# Nanobody substitutions against a Bifidobacterium HTH protein

The target is an HTH cro/C1-type domain-containing protein from Bifidobacterium.

Target sequence: MIKQTKLDEQSIAIADAVKAEAARVGVSGKRLAQDIGRDRNYIYERFRYEKPFDTNDLSIIAKSLGISLESLFQSATFGQQIHRAFAPTQVRAA

Starting nanobody, numbered sequentially: QVQLQESGGGLVQAGGSLRLSCAASGNTSGLYEMGWYRQAPGKEREFVAAIIITGRAGYADSVKGRFTISRDNAKNTVYLQMNSLKPEDTAVYYCASGFNKYWGQGTQVTVSS

Predicted starting complex, target first:
Amino acid sequence: MIKQTKLDEQSIAIADAVKAEAARVGVSGKRLAQDIGRDRNYIYERFRYEKPFDTNDLSIIAKSLGISLESLFQSATFGQQIHRAFAPTQVRAA
Amino acid sequence: QVQLQESGGGLVQAGGSLRLSCAASGNTSGLYEMGWYRQAPGKEREFVAAIIITGRAGYADSVKGRFTISRDNAKNTVYLQMNSLKPEDTAVYYCASGFNKYWGQGTQVTVSS
Repeated sequence: MIKQTKLDEQSIAIADAVKAEAARVGVSGKRLAQDIGRDRNYIYERFRYEKPFDTNDLSIIAKSLGISLESLFQSATFGQQIHRAFAPTQVRAA
Repeated sequence: QVQLQESGGGLVQAGGSLRLSCAASGNTSGLYEMGWYRQAPGKEREFVAAIIITGRAGYADSVKGRFTISRDNAKNTVYLQMNSLKPEDTAVYYCASGFNKYWGQGTQVTVSS
């Protein structure tokens, strides 16, 4: 069986942003799961990069974290910027 | 247009501390990210630290645990508290914003051994 081996870079960055913003305000994965009406494993699958958050999830999560959806996406862009700043001498523009 | 002005640089003994400030002015609406880069003589400019409007921050490995970035969103100002300074921290420190669209003129930090 052939399946998608990994989430794409954007989905990983979004999951990392959810983790980082939740940690900053002291919101657990259990609480996020409650807020979006899912079990805890749903959240932890996303945190392990096994499955992506959908846009409905992200809208509710942003409200739960007290930030805009736009800020959550910009947090993901920020995480990608930080990763690129630490890249080896080879530039990762492509 | 956005203007960035750094301050707080200077000469300090190894083990000492400095606090850098960067104030943004002009059309600052929508400035999401602000941060610091540094460049030592003969070296490439390198990332030091950055912070976004939510308060999430990122640091270079070389400064983690010694430097702390913070921001005052009402003043459009970012601060870099630099503790336990080492001679290898000697560099010109540049403020940057807009995901590196805007840059300040830089402030010299010199750490003597």

All structures and outcomes here are computed, so every effect on binding is a prediction rather than a measurement.

## Y32R+Y59N

Q: What happens when the binder exchanges tyrosines in CDR1 and CDR2 through Y32R+Y59N?

A: The mutant ranks far worse than the starting design, our baseline, and cannot be placed reliably. Binder Y32 lies against target S71 and Q74 and hydrogen-bonds to the backbone of S71 and S75, while Y59 only grazes target F86. Losing the Y32 ring seems the likelier cost, but neither substitution is isolated.

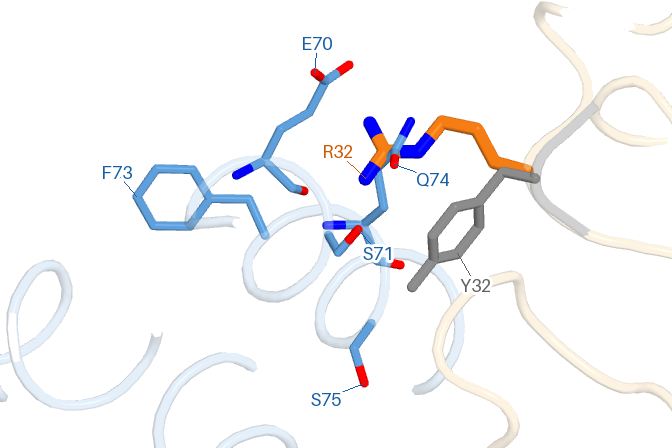
Y32R, overlaid on the baseline pose near target S71, Q74 and S75, with the old side chain gray, the new one orange and target residues blue. Dashes in these pictures mark polar contacts in a single prediction; the discussion ignores those that don't recur across predictions.

## E33V+G55Y+R56W

Q: How does the more hydrophobic combination E33V+G55Y+R56W fare?

A: It ranks far worse, with no dependable pose. In the baseline, E33 touches target F78 and G55 skims target R24. Binder R56 rests against target A20, E21 and F78 and hydrogen-bonds to the side chain and backbone of S75. Tryptophan probably cannot reproduce that long, polar reach.

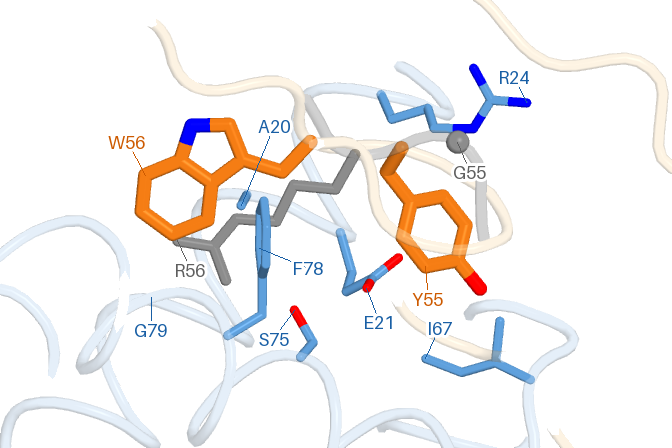
R56W and G55Y with target E21, R24, S75 and F78.

## A57K+N100Y

Q: What follows from larger side chains in CDR2 and CDR3, A57K+N100Y?

A: The ranking is far worse, and the placement is uncertain. A57 sits at the edge of target F78, and N100 hydrogen-bonds to target Q81. Crowding or loss of that bond could be responsible.

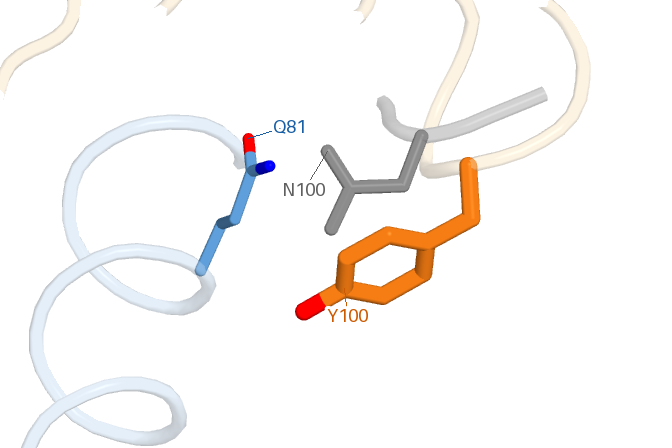
N100Y, overlaid on the baseline pose, beside target Q81.

## Y32L+T54Y+R56K

Q: Where does Y32L+T54Y+R56K land?

A: It ranks far worse and yields no trustworthy complex. Binder T54 touches target E21 and I67, bonds to E21, and uses its backbone to bond to R24, a setting that may be too snug for tyrosine. Lysine keeps the charge of R56 but offers fewer hydrogen-bonding options, and leucine removes the hydroxyl of Y32.

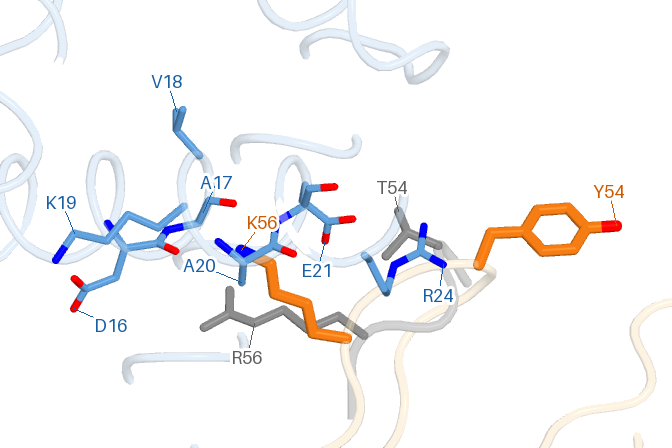
R56K and T54Y, overlaid on the baseline pose, near target A20, E21 and R24.

## I52L

Q: Does swapping one isomer for another in CDR2, I52L, matter?

A: The mutant ranks better and becomes the baseline. Leucine keeps isoleucine's contacts with target S75 and F78 and also reaches Q74, while binder E33 gains a hydrogen bond to target Q81. Branching farther from the backbone apparently fits this stretch of helix more closely.

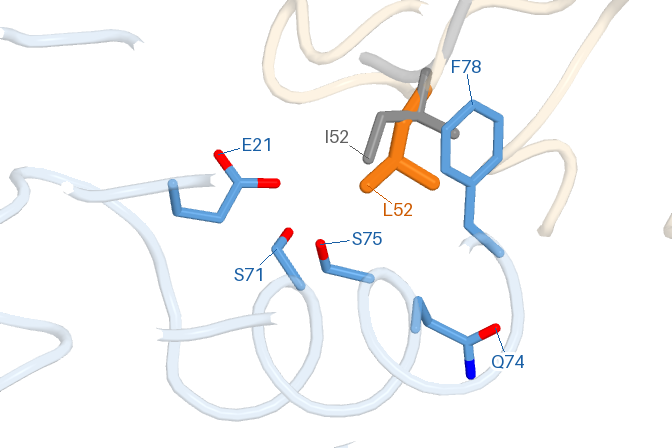
I52L with target Q74, S75 and F78.

## L52V

Q: And a smaller side chain there, L52V?

A: Valine ranks far worse, leaving the pose unresolved. It is shorter than leucine and plausibly cannot span target Q74, S75 and F78.

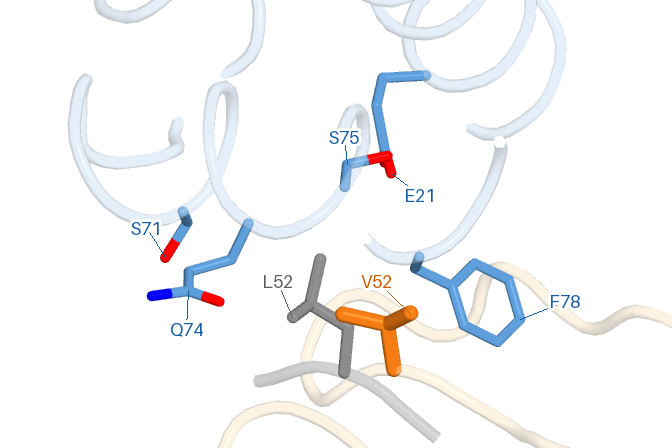
L52V with target Q74, S75 and F78.

## Y32L

Q: What does Y32L do on its own?

A: It ranks far worse. In this baseline, Y32 lies against target E70 and Q74 and hydrogen-bonds to E70. Leucine keeps only Q74, and the bond from binder E33 to target Q81 also disappears. The site seems to want a broad ring.

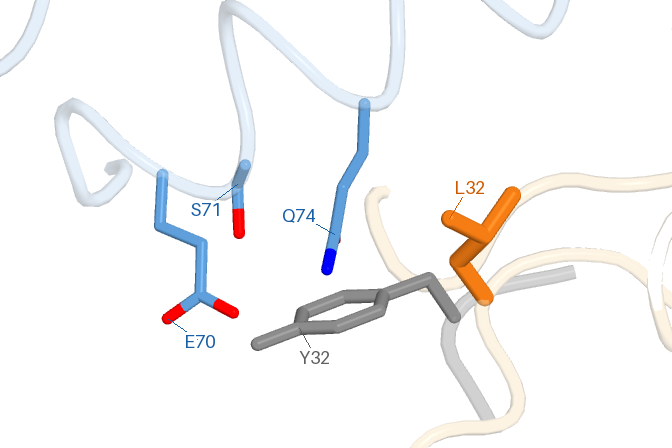
Y32L with target E70, S71 and Q74.

## L52I+A57S

Q: How does L52I+A57S compare with the baseline?

A: It ranks worse. Isoleucine gives up target Q74, while serine at 57 brushes target F78 just as alanine does. The contacts point to position 52 as the likelier cause.

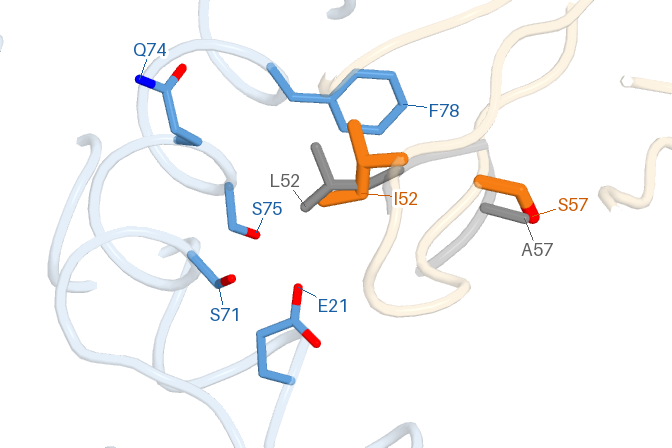
L52I and A57S with target Q74, S75 and F78.

## L52Y

Q: What about an aromatic ring, L52Y?

A: Tyrosine ranks far worse, and no reliable pose emerges. The space leucine occupies against target Q74, S75 and F78 is probably too tight for a rigid ring.

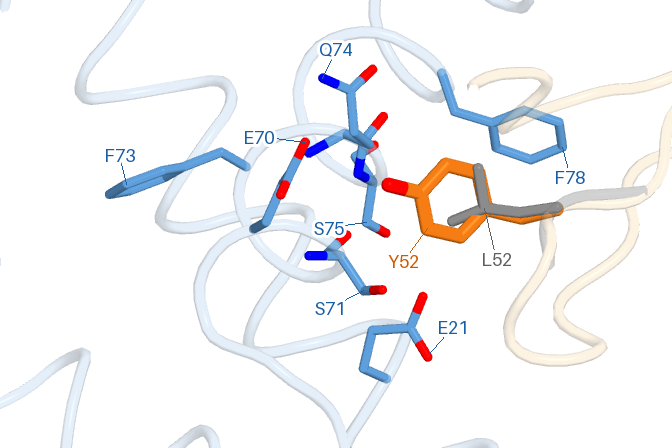
L52Y, overlaid on the baseline pose, near target Q74, S75 and F78.

## L31I+A57S+G58A

Q: What do the modest changes L31I+A57S+G58A add up to?

A: This mutant ranks better, and all three substitutions enter the baseline. Position 31 makes no consistent target contact either way, and 57 remains peripheral. The new methyl of A58 settles against target F78 and I82, which glycine only skims. That extra hydrophobic contact may explain the gain, though it is not isolated. Binder Y32 meanwhile loses its hydrogen bond to target E70.

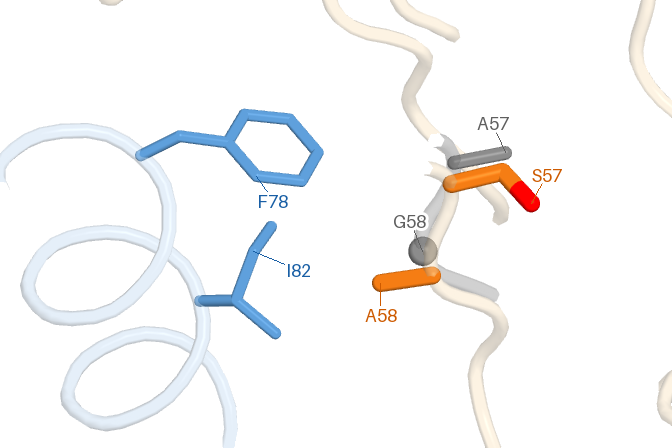
G58A and A57S with target F78 and I82.

## L52Y+R56F

Q: How does the aromatic pair L52Y+R56F perform?

A: It ranks far worse, without a credible placement. L52Y has already had that effect alone, so we learn little about phenylalanine, although its side chain cannot make the bonds of R56 to target S75.

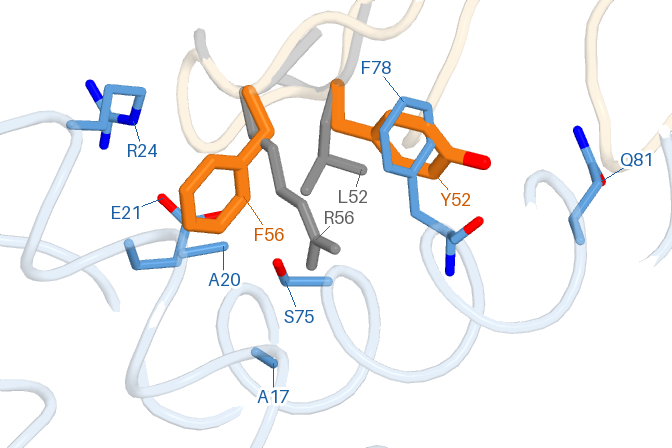
R56F and L52Y, overlaid on the baseline pose, near target E21, S75 and F78.

## Y32W+E33D

Q: What comes of Y32W+E33D, a larger ring beside a shorter acid?

A: The pair ranks better and is carried forward. W32 meets target E70 and Q74 as tyrosine does. D33 still touches target F78 but lacks glutamate's bond to Q81, and binder A58 loses F78. The contacts alone do not explain the gain; the broader indole may cover the helix more fully.

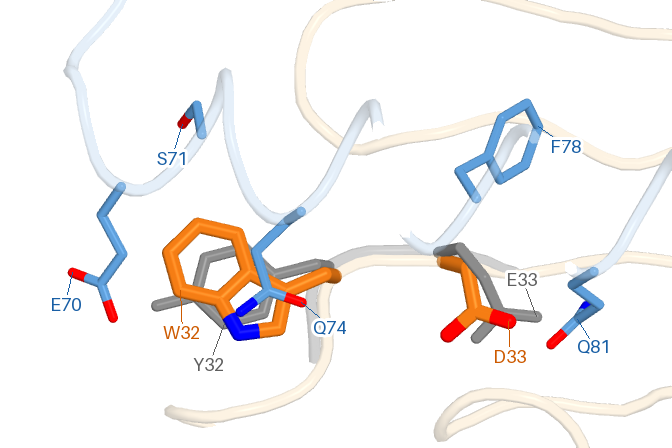
Y32W and E33D with target E70, Q74, F78 and Q81.

## L52I

Q: In this setting, what does L52I do alone?

A: The ranking is worse. Position 52 again loses target Q74. Binder A58 regains target F78, but D33 loses it, and framework F47 loses target A85. Leucine's advantage thus holds in a different background.

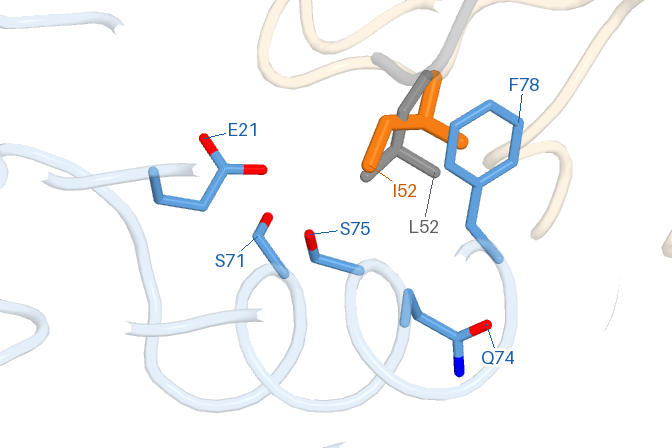
L52I with target Q74, S75 and F78.

## W32Y+L52I+N100R

Q: What if two starting residues return alongside an arginine, W32Y+L52I+N100R?

A: The mutant ranks far worse, and the binder shifts. Y32 bonds to target E70, but I52 misses Q74, and R100 only grazes Q81, as N100 does in this baseline. Binder D33, F47 and R56 lose target F78, A85 and E21, respectively. An added hydrogen bond evidently need not offset looser packing.

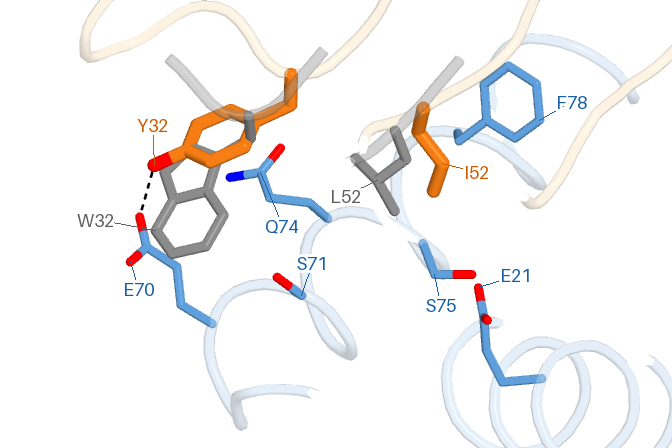
L52I and W32Y with target E70, Q74, S75 and F78.

## T54R+R56S+S57N

Q: Can arginine move along CDR2, as in T54R+R56S+S57N?

A: This arrangement ranks far worse and has no settled pose. Arginine at 54 might pair with target E21, but it would also sit near positively charged target R24. Serine is probably too short to replace R56 at target S75. The effect of N57, near target F78, is unknown.

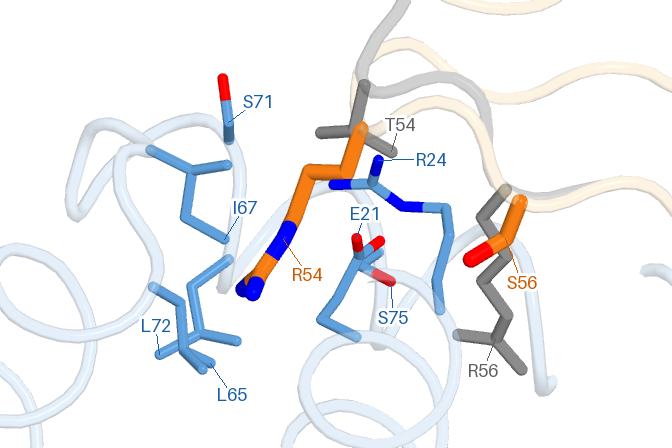
R56S and T54R, overlaid on the baseline pose, near target E21, R24, I67 and S75.

## W32F+I51G+F99S

Q: What results from trimming a side chain in each CDR with W32F+I51G+F99S?

A: The result ranks far worse. F32 retains target E70 and Q74, position 51 stays marginal, and binder A58 regains target F78. S99 bonds to target Q81 but gives up phenylalanine's packing against T77, F78 and Q81. That loss is the visible suspect, though glycine at 51 could also loosen CDR2.

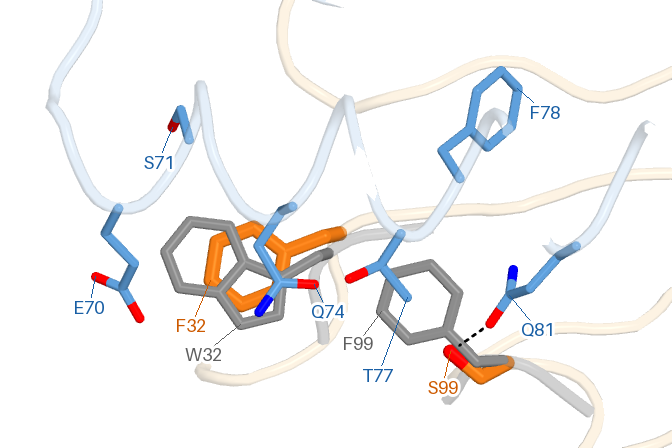
F99S and W32F with target E70, Q74, T77, F78 and Q81.

## D33P

Q: What is the effect of proline in CDR1, D33P?

A: It ranks worse. P33 still touches target F78 and binder A58 regains it, but neighboring W32 loses target E70 and Q74. Proline's constrained backbone may pull the indole away.

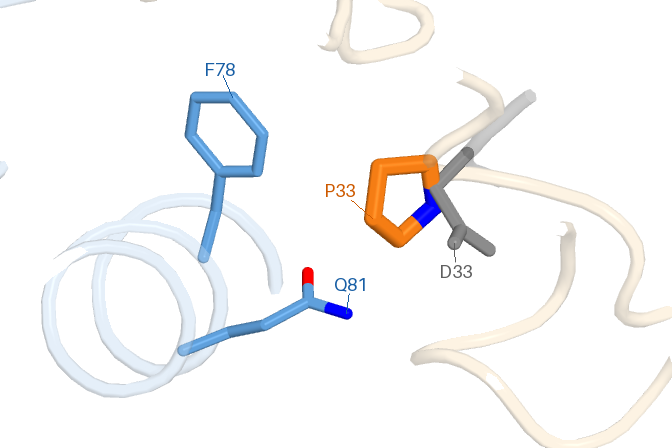
D33P with target F78 and Q81.

## W32Y+D33I+A58G

Q: How does W32Y+D33I+A58G rank?

A: Far worse than the baseline. Y32 keeps target E70 and Q74, and I33 keeps F78. However, G58 only skims target I82, and binder F99 loses F78. Thinner coverage of this hydrophobic patch is a plausible cause.

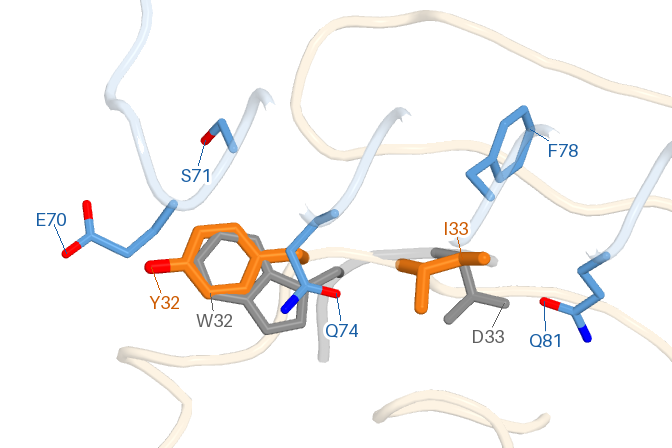
W32Y and D33I with target E70, Q74 and F78.

## R56Q+Y59S+F99H

Q: What happens with the polar replacements R56Q+Y59S+F99H?

A: The mutant ranks far worse, and its position is uncertain. Glutamine is shorter than R56 and uncharged, histidine is less hydrophobic than F99, and serine removes the ring near target F86. Disturbing both R56 and F99, which flank target F78, may be too much.

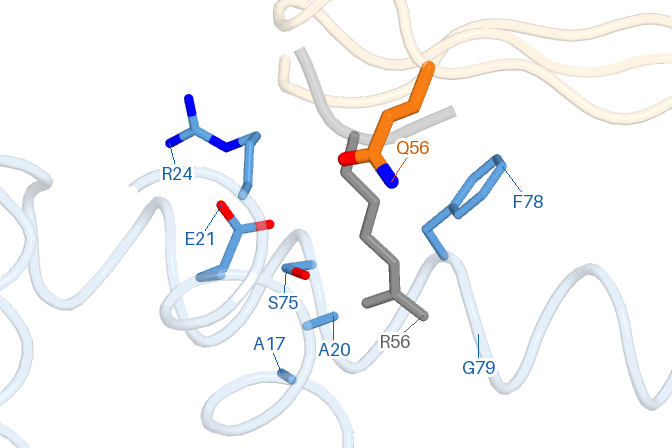
R56Q with target A20, E21, S75 and F78.

## What the target wants

The best design carries L31I+Y32W+E33D+I52L+A57S+G58A. It ranks far better than the start, with a confidently predicted interface.

Final sequence: QVQLQESGGGLVQAGGSLRLSCAASGNTSGIWDMGWYRQAPGKEREFVAAILITGRSAYADSVKGRFTISRDNAKNTVYLQMNSLKPEDTAVYYCASGFNKYWGQGTQVTVSS

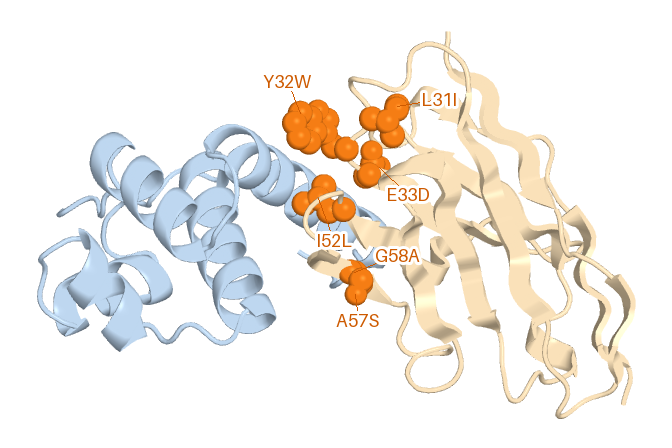
The final complex, with the target pale blue, the binder pale orange and side chains that differ from the start as orange spheres.

The predictions favor close coverage of the target helix from E70 to F86, centered on F78. Binder D33, A50, L52, R56 and F99 surround that ring, while F47 covers target I82, A85 and F86, and A58 adds contact with I82. The clearest preference is leucine at binder position 52, which outranks isoleucine, valine and tyrosine. Position 32 favors an aromatic ring against target E70 and Q74, with tryptophan and a neighboring aspartate in the best design.

At the polar edge, the predictions favor keeping binder T54 by target E21 and R24, and R56 bonded to target S75. Every mutant replacing either loses its reliable pose, though always with other substitutions present. F99 looks worth keeping, with the same caveat. The predictions argue against leucine at 32, proline at 33, a smaller or aromatic residue at 52, and trading packing around target F78 for an extra hydrogen bond.